# An antibody Fv against a Sphingobium acetyltransferase

The target was a GCN5-related N-acetyltransferase family protein from Sphingobium, or possibly one domain of it. The binding site lay near its C-terminus, on a helical stretch and the flanking loops, where nonpolar side chains mixed with acidic ones and exposed backbone.

Target sequence: MDELQNVRDNEGEGRYELEGEGGTAIATYDRRDGALVFTHTQVPKALEGQGIASRLIAGALADVREKGLKVVPLCGFVAGYLDRHPEDQDLLALDAPG

Starting antibody Fv: VH: QVQLVQSGAEVKKPGASVKVSCKASGYTITNYGMSWVRQAPGQGLEWMGVIFTDGSTDYAQKLQGRVTMTTDTSTSTAYMELRSLRSDDTAVYYCARSVARIMGVWGQGTTVTVSS VL: DIQMTQSPSSLSASVGDRVTITCRASEDIDKWLSWYQQKPGKAPKLLIYAASNLLTGVPSRFSGSGSGTDFTLTISSLQPEDFATYYCQQSDSPPTFGQGTKLEIK

A model of the two together, with the target as the first chain:
């Protein structure tokens, strides 16, 4: 499970980071009471095609679970990851539409 | 406010096709999957399929080969097309915004009637 | 496909009653189950996901429990607006719904 070891919560910048050779992939979040609202995921071009986004999100969600938080997926990468990983659907924070 | 607004009722003959639209507002349509669910008169809910954020699809086995789901990001609209219609395709068709196959926001429904 | 079986198919109850509806999966789905409420002529409305997670804004008289194959939706004190049809839905694989439970006024 070495690939998940490097995912870090940079609380000061409001983002999870995964460093690679040639750049850092990031998943940016805003805090909400009891939840992280994921708004943007960015992978440097040098790291594309290596599954870095999936590893970053996997590590971020593992940390969210350890911290007892929930996730609001306003980012297609995070939502797409959750679509492929039903074991993480309990992390969702869903609100009634109105 | 997140909202899904569907196209109006349709009456079709057996063998025809129908294409139902679902216009999304209040969010970016490609940030969530879109599921389609139908309900025959007096019956329960039947999942038809989903189009995911990357444009890939997963269709219910019984509908494989007859259904196509697409999105048009320029108009924020999802589409479901059902071909080779039969009388037992008469139903209300719903679109639903989904994540992890949980359907949290629903359109108002589109009645499709298939009769000779 | 995973079959979802609800019990009972219909139920008559009075305002203020405690109501339970069960849902059984044909195989272990962990806790990946949602509950929906549908009133006549309206779209379904999500109430609960992941067996027990209540959507924000859904009244606290609704609760869900269970894991594996056996799940329960409970309404602790039935209100007039709760008369509806309730569906369970598994999200462990390609989704399938239970056949529904119609909750009627006695």
């Amino acid at each position: 499970m070495d690939e998940l070891q490097n995912v870090r919560d940079n609380e000061g910048e409001g983002r999870y980071e995964l460093e690679g050779e040639g750049g850092t992939a990031i998943a940016t979040y805003d805090r909400r009471d009891g939840a992280l609202v994921f708004t943007h995921t960015q992978v440097p071009k040098a790291l594309e095609g290596q599954g870095i986004a999936s590893r970053l999100i996997a590590g971020a969600l593992a940390d969210v679970r350890e911290k007892g938080l929930k996730v609001v997926p306003l980012c297609g990468f995070v939502a797409g990851y959750l679509d492929r990983h039903p074991e993480d659907q309990d992390l969702l924070a869903l609100d009634a539409p109105g | 406010q997140v909202q899904l607004v569907q196209s109006g009722a349709e009456v079709k003959k057996p063998g025809a096709s129908v294409k139902v639209s679902c216009k999304a507002s209040g969010y970016t349509i490609t940030n969530y999957g879109m599921s389609w669910v139908r309900q025959a008169p007096g019956q329960g809910l039947e999942w038809m399929g989903v189009i995911f954020t990357d444009g890939s699809t997963d269709y219910a086995q019984k509908l494989q080969g007859r259904v196509t789901m697409t999105t048009d990001t320029s108009t924020s609209t999802a589409y479901m097309e059902l071909r080779s219609l039969r009388s037992d395709d008469t139903a209300v068709y719903y679109c639903a915004r989904s994540v992890a196959r949980i359907m949290g926001v629903w359109g108002q429904g589109t009645t499709v009637t298939v009769s000779s | 496909d995973i079959q979802m079986t609800q019990s009972p198919s219909s139920l008559s109850a009075s305002v203020g009653d405690r109501v339970t509806i069960t849902c059984r999966a044909s195989e272990d789905i962990d806790k990946w189950l949602s509950w929906y409420q549908q009133k006549p002529g309206k779209a379904p409305k999500l109430l609960i996901y992941a067996a027990s997670n209540l959507l924000t804004g859904v009244p606290s008289r609704f609760s869900g429990s269970g894991s594996g194959t056996d799940f329960t939706l409970t309404i602790s004190s039935l209100q007039p607006e709760d008369f509806a049809t309730y569906y369970c839905q598994q999200s462990d694989s390609p989704p399938t719904f239970g056949q529904g439970t119609k909750l009627e006024i006695k």

All structures and binding effects described here were computed, and none was measured. Numbering is sequential along each chain. Antibody residues are marked heavy or light, and unmarked residues belong to the target. A script chose the mutations and applied each set to the best design so far.

## Heavy A100I + light Y49L

This design's predicted affinity was far lower than that of the starting antibody, and it had no reliable pose. Heavy Ala100, in CDR-H3, had fitted against Leu82 and Gln89 while its backbone hydrogen-bonded to Asp83. Light Tyr49, a framework residue, had packed against Leu92 and Leu94 and bonded to their backbone. Isoleucine may have crowded the first site, and leucine had no hydroxyl to offer at the second.

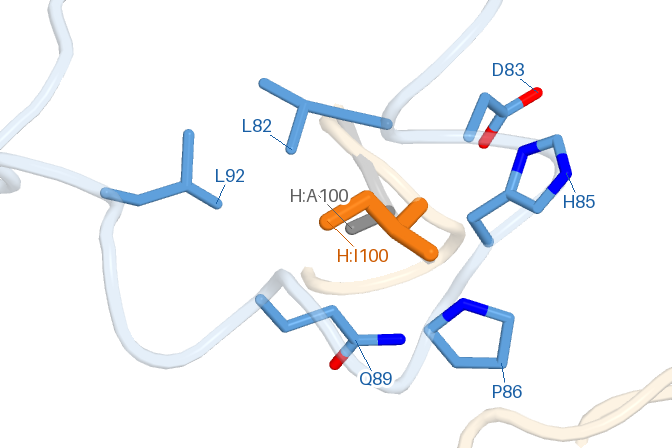
Heavy A100I beside Leu82, Asp83 and Gln89, with the old side chain gray, the new one orange and target residues blue. In every panel, a dashed line is a polar contact in that particular model; the text goes by what most predictions agree on, which may be fewer bonds.

## Light W32H + light L55T

These mutations lowered predicted affinity. In CDR-L1, light Trp32 had covered Pro86, Glu87, Gln89 and Asp90, whereas the smaller histidine kept only Pro86 and Gln89. In CDR-L2, light Leu55 had rested on Leu94, Asp95 and Ala96, but threonine merely grazed Asp95. CDR-H3 also lost packing against Ala79 and Leu82, so reduced burial was a plausible cause.

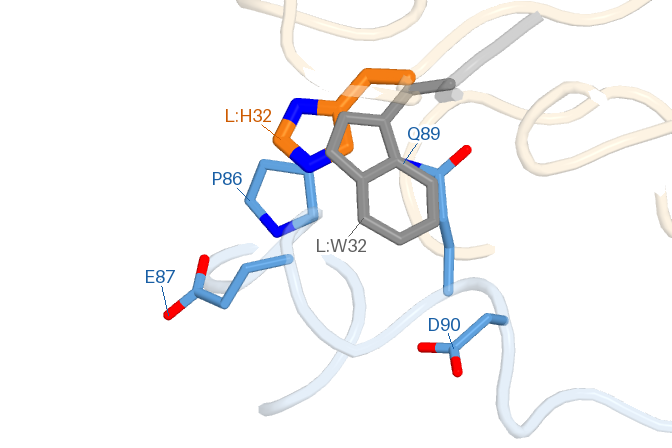
Light W32H near Pro86, Glu87, Gln89 and Asp90.

## Heavy V99W + heavy I102Q + light S91L

The antibody bearing these mutations was predicted to bind far worse, and could not be placed with confidence. Heavy Val99 had nestled among Ala79, Leu82 and Leu92, where tryptophan was probably too large. Heavy Ile102 had packed against Gln89, and light Ser91 had hydrogen-bonded to it. Their replacements reversed the polarity of both positions, which may have added to the loss.

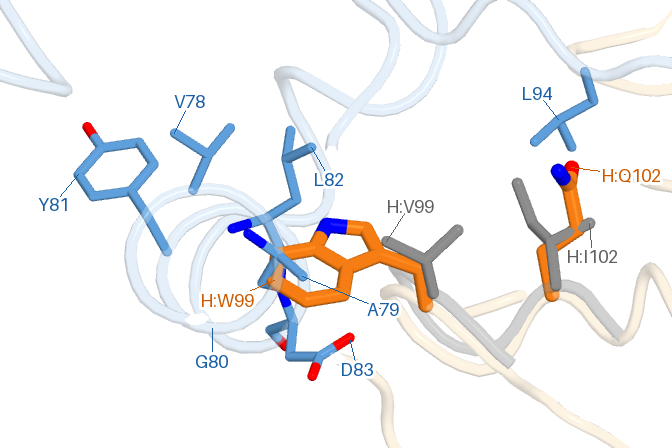
Heavy V99W and I102Q, overlaid on the earlier pose, near Ala79, Leu82 and Leu94.

## Heavy Y32F + heavy V99I + light S91D

This design was predicted to associate far less readily than the best design so far, and no dependable pose emerged. Phenylalanine lacked the hydroxyl with which heavy Tyr32, in CDR-H1, could bond to the backbone of Pro73. Isoleucine enlarged heavy Val99, and aspartate at light 91 brought negative charge toward an acidic surface. Any of these could have been responsible.

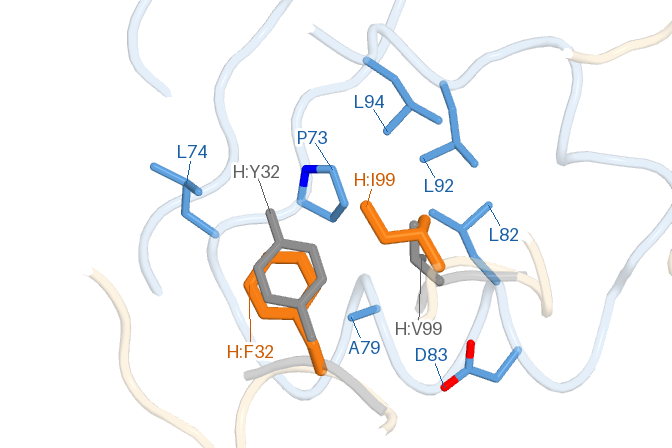
Heavy V99I and Y32F, overlaid on the earlier pose, near Pro73, Ala79 and Leu92.

## Heavy G33S + heavy G104R + light T56S

Predicted binding went up, and this became the best design so far. The contacts did not explain the gain. Heavy Ser33 only brushed Asp83, and heavy Arg104 only brushed Leu94. Light Ser56 gave up the threonine's hydrogen bonds to Leu94, Asp95 and Ala96, and light Asn53 lost its bond to Asp90. The arginine's charge may have suited the acidic surroundings, but its effect was not isolated.

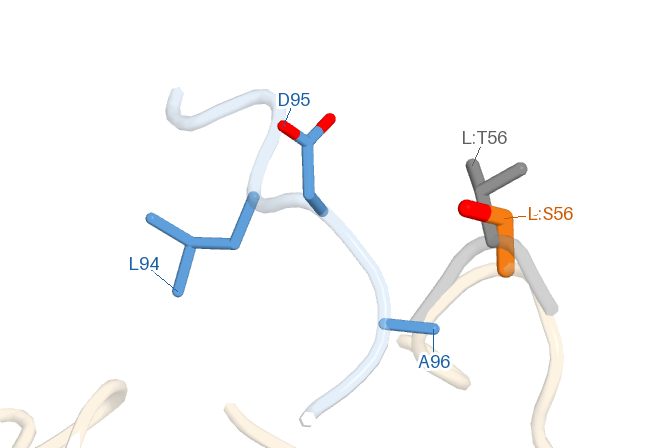
Light T56S beside Leu94, Asp95 and Ala96.

## Heavy D54T + light Y49F

The modelled hold on the target became far looser, with no trustworthy pose. Heavy Asp54, in CDR-H2, had made no lasting contact, while light Tyr49 had still bonded to the backbone of Leu92. Phenylalanine kept the ring but, like leucine earlier, lacked the hydroxyl. That common loss suggested the hydroxyl mattered, although neither substitution was tested alone.

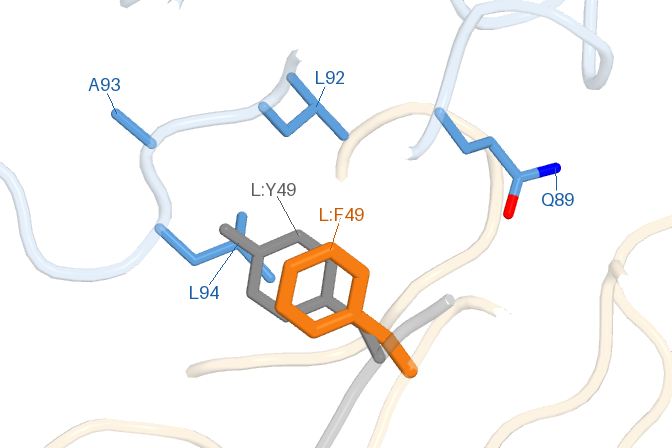
Light Y49F near Leu92, Ala93 and Leu94.

## Heavy I102F + light S56G

Computed affinity was far below that of the best design so far, and the pose was uncertain. Heavy Ile102 had packed against Gln89 and Leu94, and light Ser56 had lightly touched Asp95. A rigid ring may have fitted poorly in this background, or glycine may have made CDR-L2 too flexible.

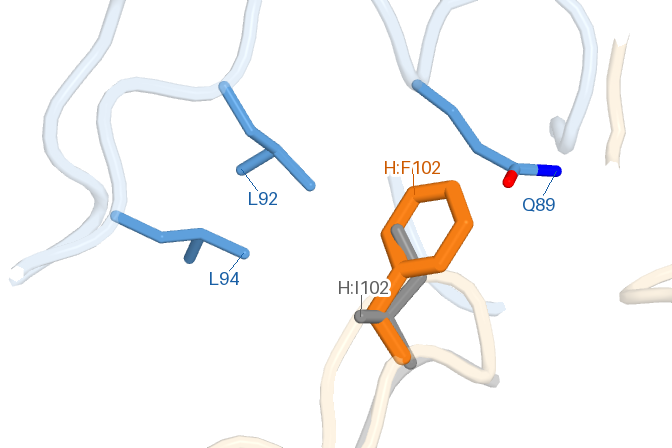
Heavy I102F, overlaid on the earlier pose, near Gln89, Leu92 and Leu94.

## Heavy Y32W + heavy F52V

This pair reduced predicted affinity. Heavy Trp32 still lay against Pro73 but lost the tyrosine's backbone hydrogen bond, and heavy Val52 met Asp83 as the phenylalanine had. Heavy Asn31 lost its packing against Cys75 and its bond to Gly76. A new bond from heavy Ser33 to Asp83 apparently did not make up for the disturbance of CDR-H1.

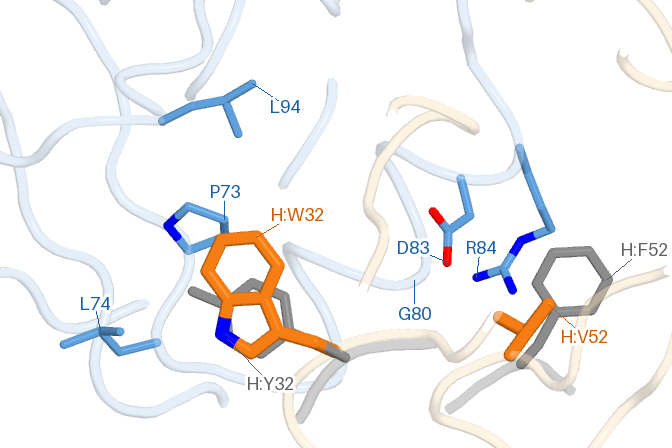
Heavy Y32W and F52V near Pro73, Leu74 and Asp83.

## Heavy S33G + heavy F52D

With these mutations, the antibody was expected to bind far worse, and it found no convincing pose. Glycine removed the slight contact of heavy Ser33 with Asp83, but the starting antibody had managed with glycine there. The likelier cause was aspartate at heavy 52, which replaced a ring resting on Asp83 with a like charge.

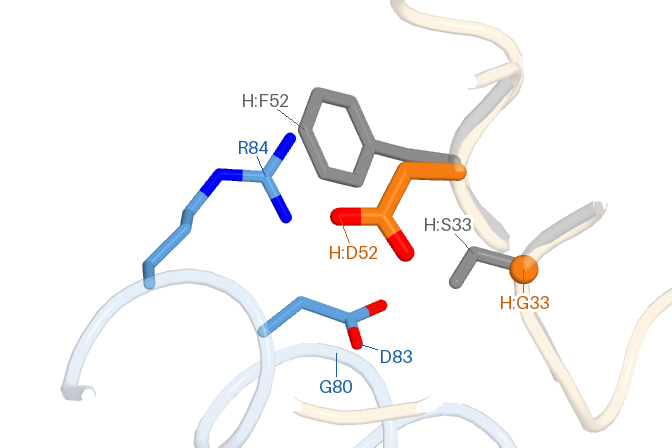
Heavy F52D and S33G, overlaid on the earlier pose, near Gly80, Asp83 and Arg84.

## Heavy V99M + light A50R

The modelled complex formed far less readily than that of the best design so far. Heavy Met99 kept the valine's partners and also reached Pro73 and Asp83. Light Arg50 kept the alanine's contact with Asp90 and bonded to its backbone, but came close to the positive charge of Lys70. Although heavy Ser33 and Arg104 gained hydrogen bonds, heavy Asn31 lost its bonds to Leu74 and Gly76. Repulsion and a displaced CDR-H1 plausibly outweighed the added contacts.

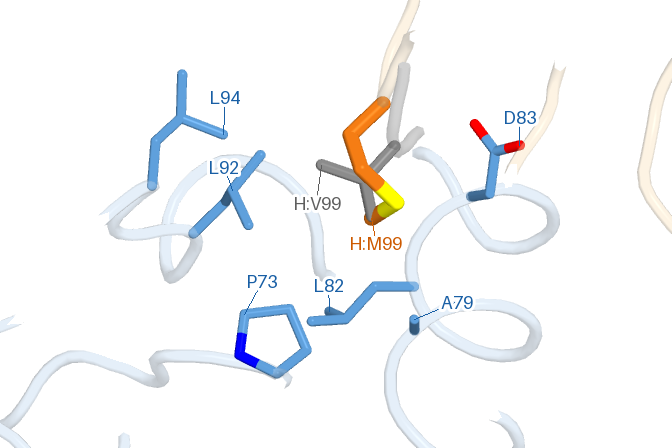
Heavy V99M among Pro73, Ala79, Leu82, Asp83 and Leu92.

## Heavy S56T + heavy S98D

Predicted binding fell steeply, leaving no reliable pose. Heavy Ser56, in CDR-H2, had no steady partner on the target. Heavy Ser98, in CDR-H3, had just reached Asp83, so an aspartate there probably brought negative charges together, much as at heavy 52.

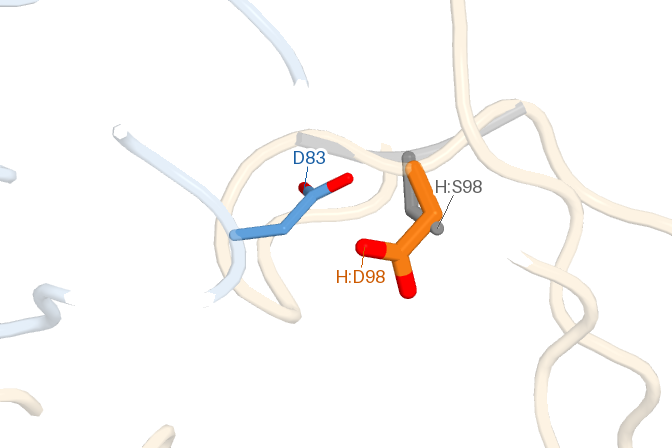
Heavy S98D, overlaid on the earlier pose, beside Asp83.

## Light W32H + light L55T, in a later background

This time the pair tightened the predicted hold, and it was carried forward. Light His32 again covered less than tryptophan, but now hydrogen-bonded to the backbone of Pro86. Light Thr55 again gave up the leucine's packing, and the heavy chain lost some against Pro73, Gly76 and Leu82. The new bond may have helped. The reversal suggested that the pair's value depended on heavy Ser33, heavy Arg104 or light Ser56, all acquired in between.

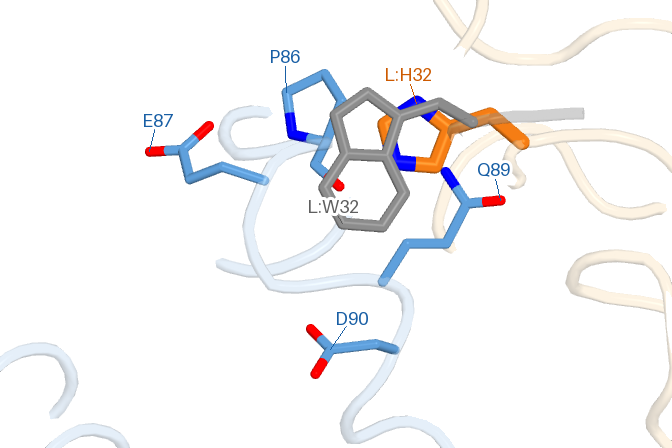
Light W32H near Pro86, Glu87, Gln89 and Asp90.

## Light N53S + light D92R

Predicted affinity rose above that of the best design so far, and both mutations were kept. Light Ser53 lost the asparagine's faint contact with Leu92, and light Arg92, in CDR-L3, only skimmed Pro86, as the aspartate had. Light His32 let go of Pro86, and heavy Ile102 of Gln89. Direct contacts therefore offered no explanation, although exchanging an acid for a base may have improved long-range attraction to the acidic site.

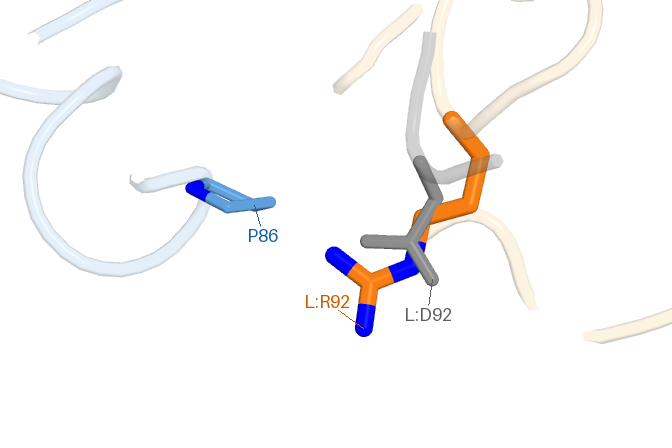
Light D92R beside Pro86.

## Heavy Y32P + heavy D54L

These mutations cut predicted affinity sharply. Heavy Pro32 lost the tyrosine's bond to Pro73 and only grazed Ala79, while heavy Asn31 lost its grip on Leu74, Cys75 and Gly76. Proline may have distorted the loop. Heavy Leu54 traded the aspartate's slight contact with Arg84 for packing against Phe77, but neither this nor new contacts with Gly76 and Asp83 appeared to compensate.

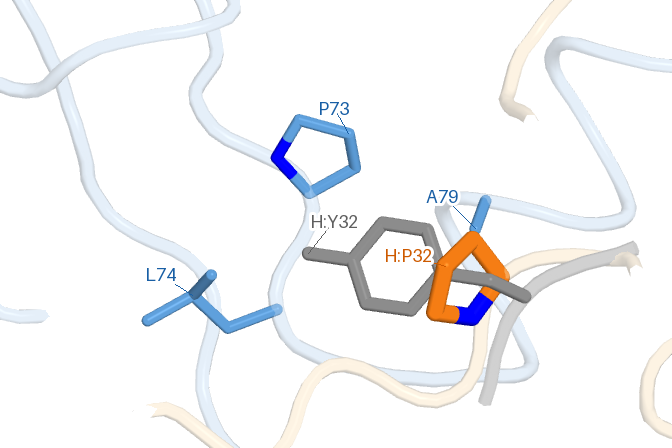
Heavy Y32P near Pro73, Leu74 and Ala79.

## Heavy I102Y + light D30S

This design was predicted to bind about as well as the best design so far, and was not adopted. Heavy Tyr102 packed against Leu92, which the isoleucine had only brushed, and light His32 regained Pro86. Light 30 made no steady contact in either form. The tolerance of tyrosine showed that a ring at heavy 102 was not necessarily harmful.

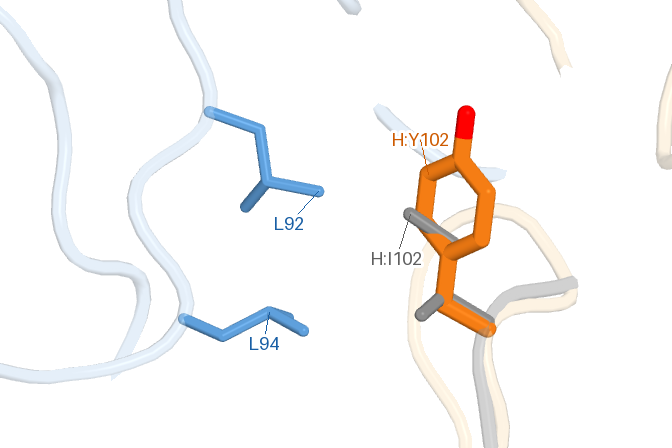
Heavy I102Y beside Leu92 and Leu94.

## Heavy R101Y + heavy I102Y + light S91A

The modelled association was about as favorable as before, so the best design so far stood. Heavy Tyr102 again met Leu92, while heavy Tyr101 lost the arginine's marginal contact with Asp83. Light Ser91 no longer bonded to Gln89 in this background, which may explain why alanine was tolerated. Light His32 gained packing against Pro86, and heavy Val99 lost it against Ala79.

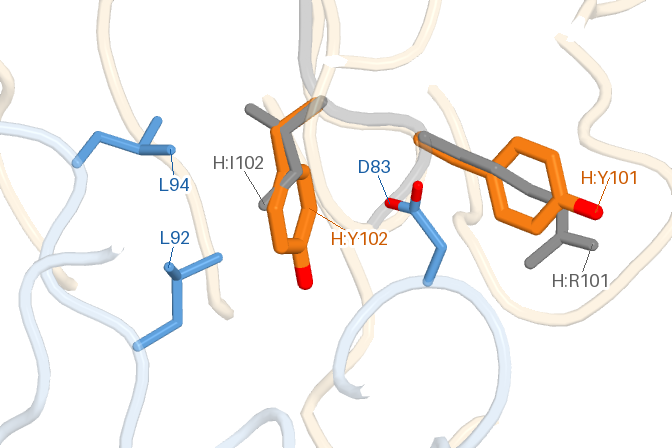
Heavy I102Y and R101Y near Asp83, Leu92 and Leu94.

## Heavy N31M + heavy A100K + light S56T

Predicted binding dropped steeply, and the antibody took a different pose. Heavy Met31 lay against Gln89 and Leu92, far from the asparagine's partners Leu74 and Gly76. Heavy Lys100 left Asp83 and Gln89 for Val72 and Asp95, and light Thr56 left Asp95 to graze Phe77. Threonine had been compatible with the starting pose, so the lost amide and the enlarged heavy 100 were the likelier causes.

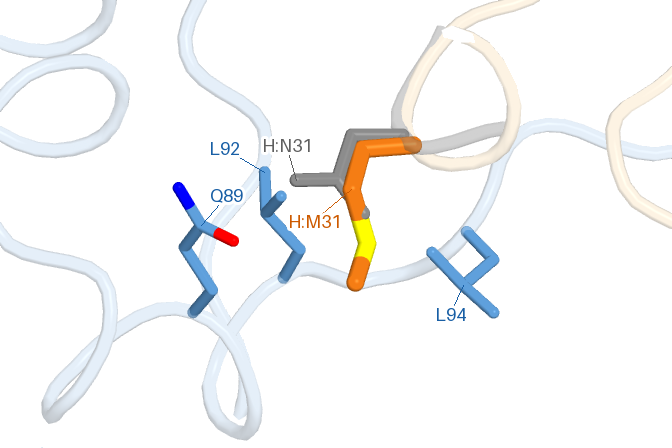
Heavy N31M near Gln89, Leu92 and Leu94, with the previous antibody overlaid on the new pose.

## The final design

The best design overall combined heavy G33S + G104R with light W32H + N53S + L55T + T56S + D92R. It was predicted to bind far better than the starting antibody, with a confidently modelled interface.

Final sequence: VH: QVQLVQSGAEVKKPGASVKVSCKASGYTITNYSMSWVRQAPGQGLEWMGVIFTDGSTDYAQKLQGRVTMTTDTSTSTAYMELRSLRSDDTAVYYCARSVARIMRVWGQGTTVTVSS VL: DIQMTQSPSSLSASVGDRVTITCRASEDIDKHLSWYQQKPGKAPKLLIYAASSLTSGVPSRFSGSGSGTDFTLTISSLQPEDFATYYCQQSRSPPTFGQGTKLEIK

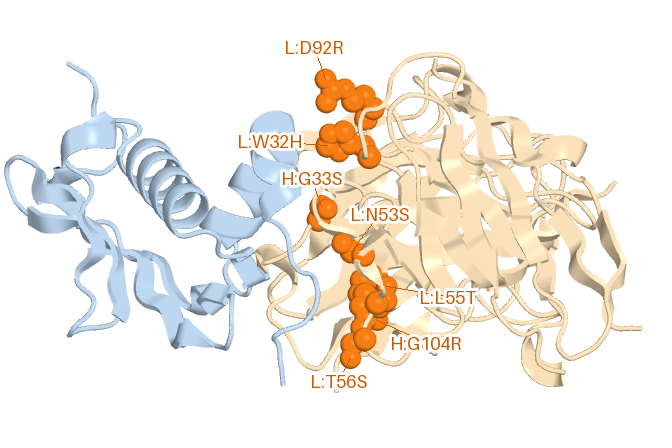
The whole final complex, with the target pale blue, the antibody pale orange and side chains that differ from the start as orange spheres.

## What the predictions favor at this site

Because mutations were always grouped, preferences at single positions remained inferences. The predictions favored polar side chains able to hydrogen-bond to exposed target backbone: heavy Asn31 at Leu74 and Gly76, heavy Tyr32 at Pro73, and light Tyr49 at Leu94. Every design replacing one of these fared worse.

At the center they favored compact nonpolar residues, with heavy Val99 against Ala79 and Leu92, and heavy Ala100 against Gln89, its backbone bonded to Asp83. Heavy Phe52 supplied an uncharged cover for Asp83. Around these, the final model had light His32 bonded to Gln89, the backbone of light Ser56 bonded to Asp95, and heavy Arg104 resting on Leu94 while forming a salt bridge with Asp95. Light 30 and 91 and heavy 101 and 102 tolerated some changes in the final background.

The predictions argued against extra bulk at heavy 99 and 100, new acids facing Asp83, positive charge close to Lys70, and added contacts that came at the expense of the CDR-H1 hydrogen bonds.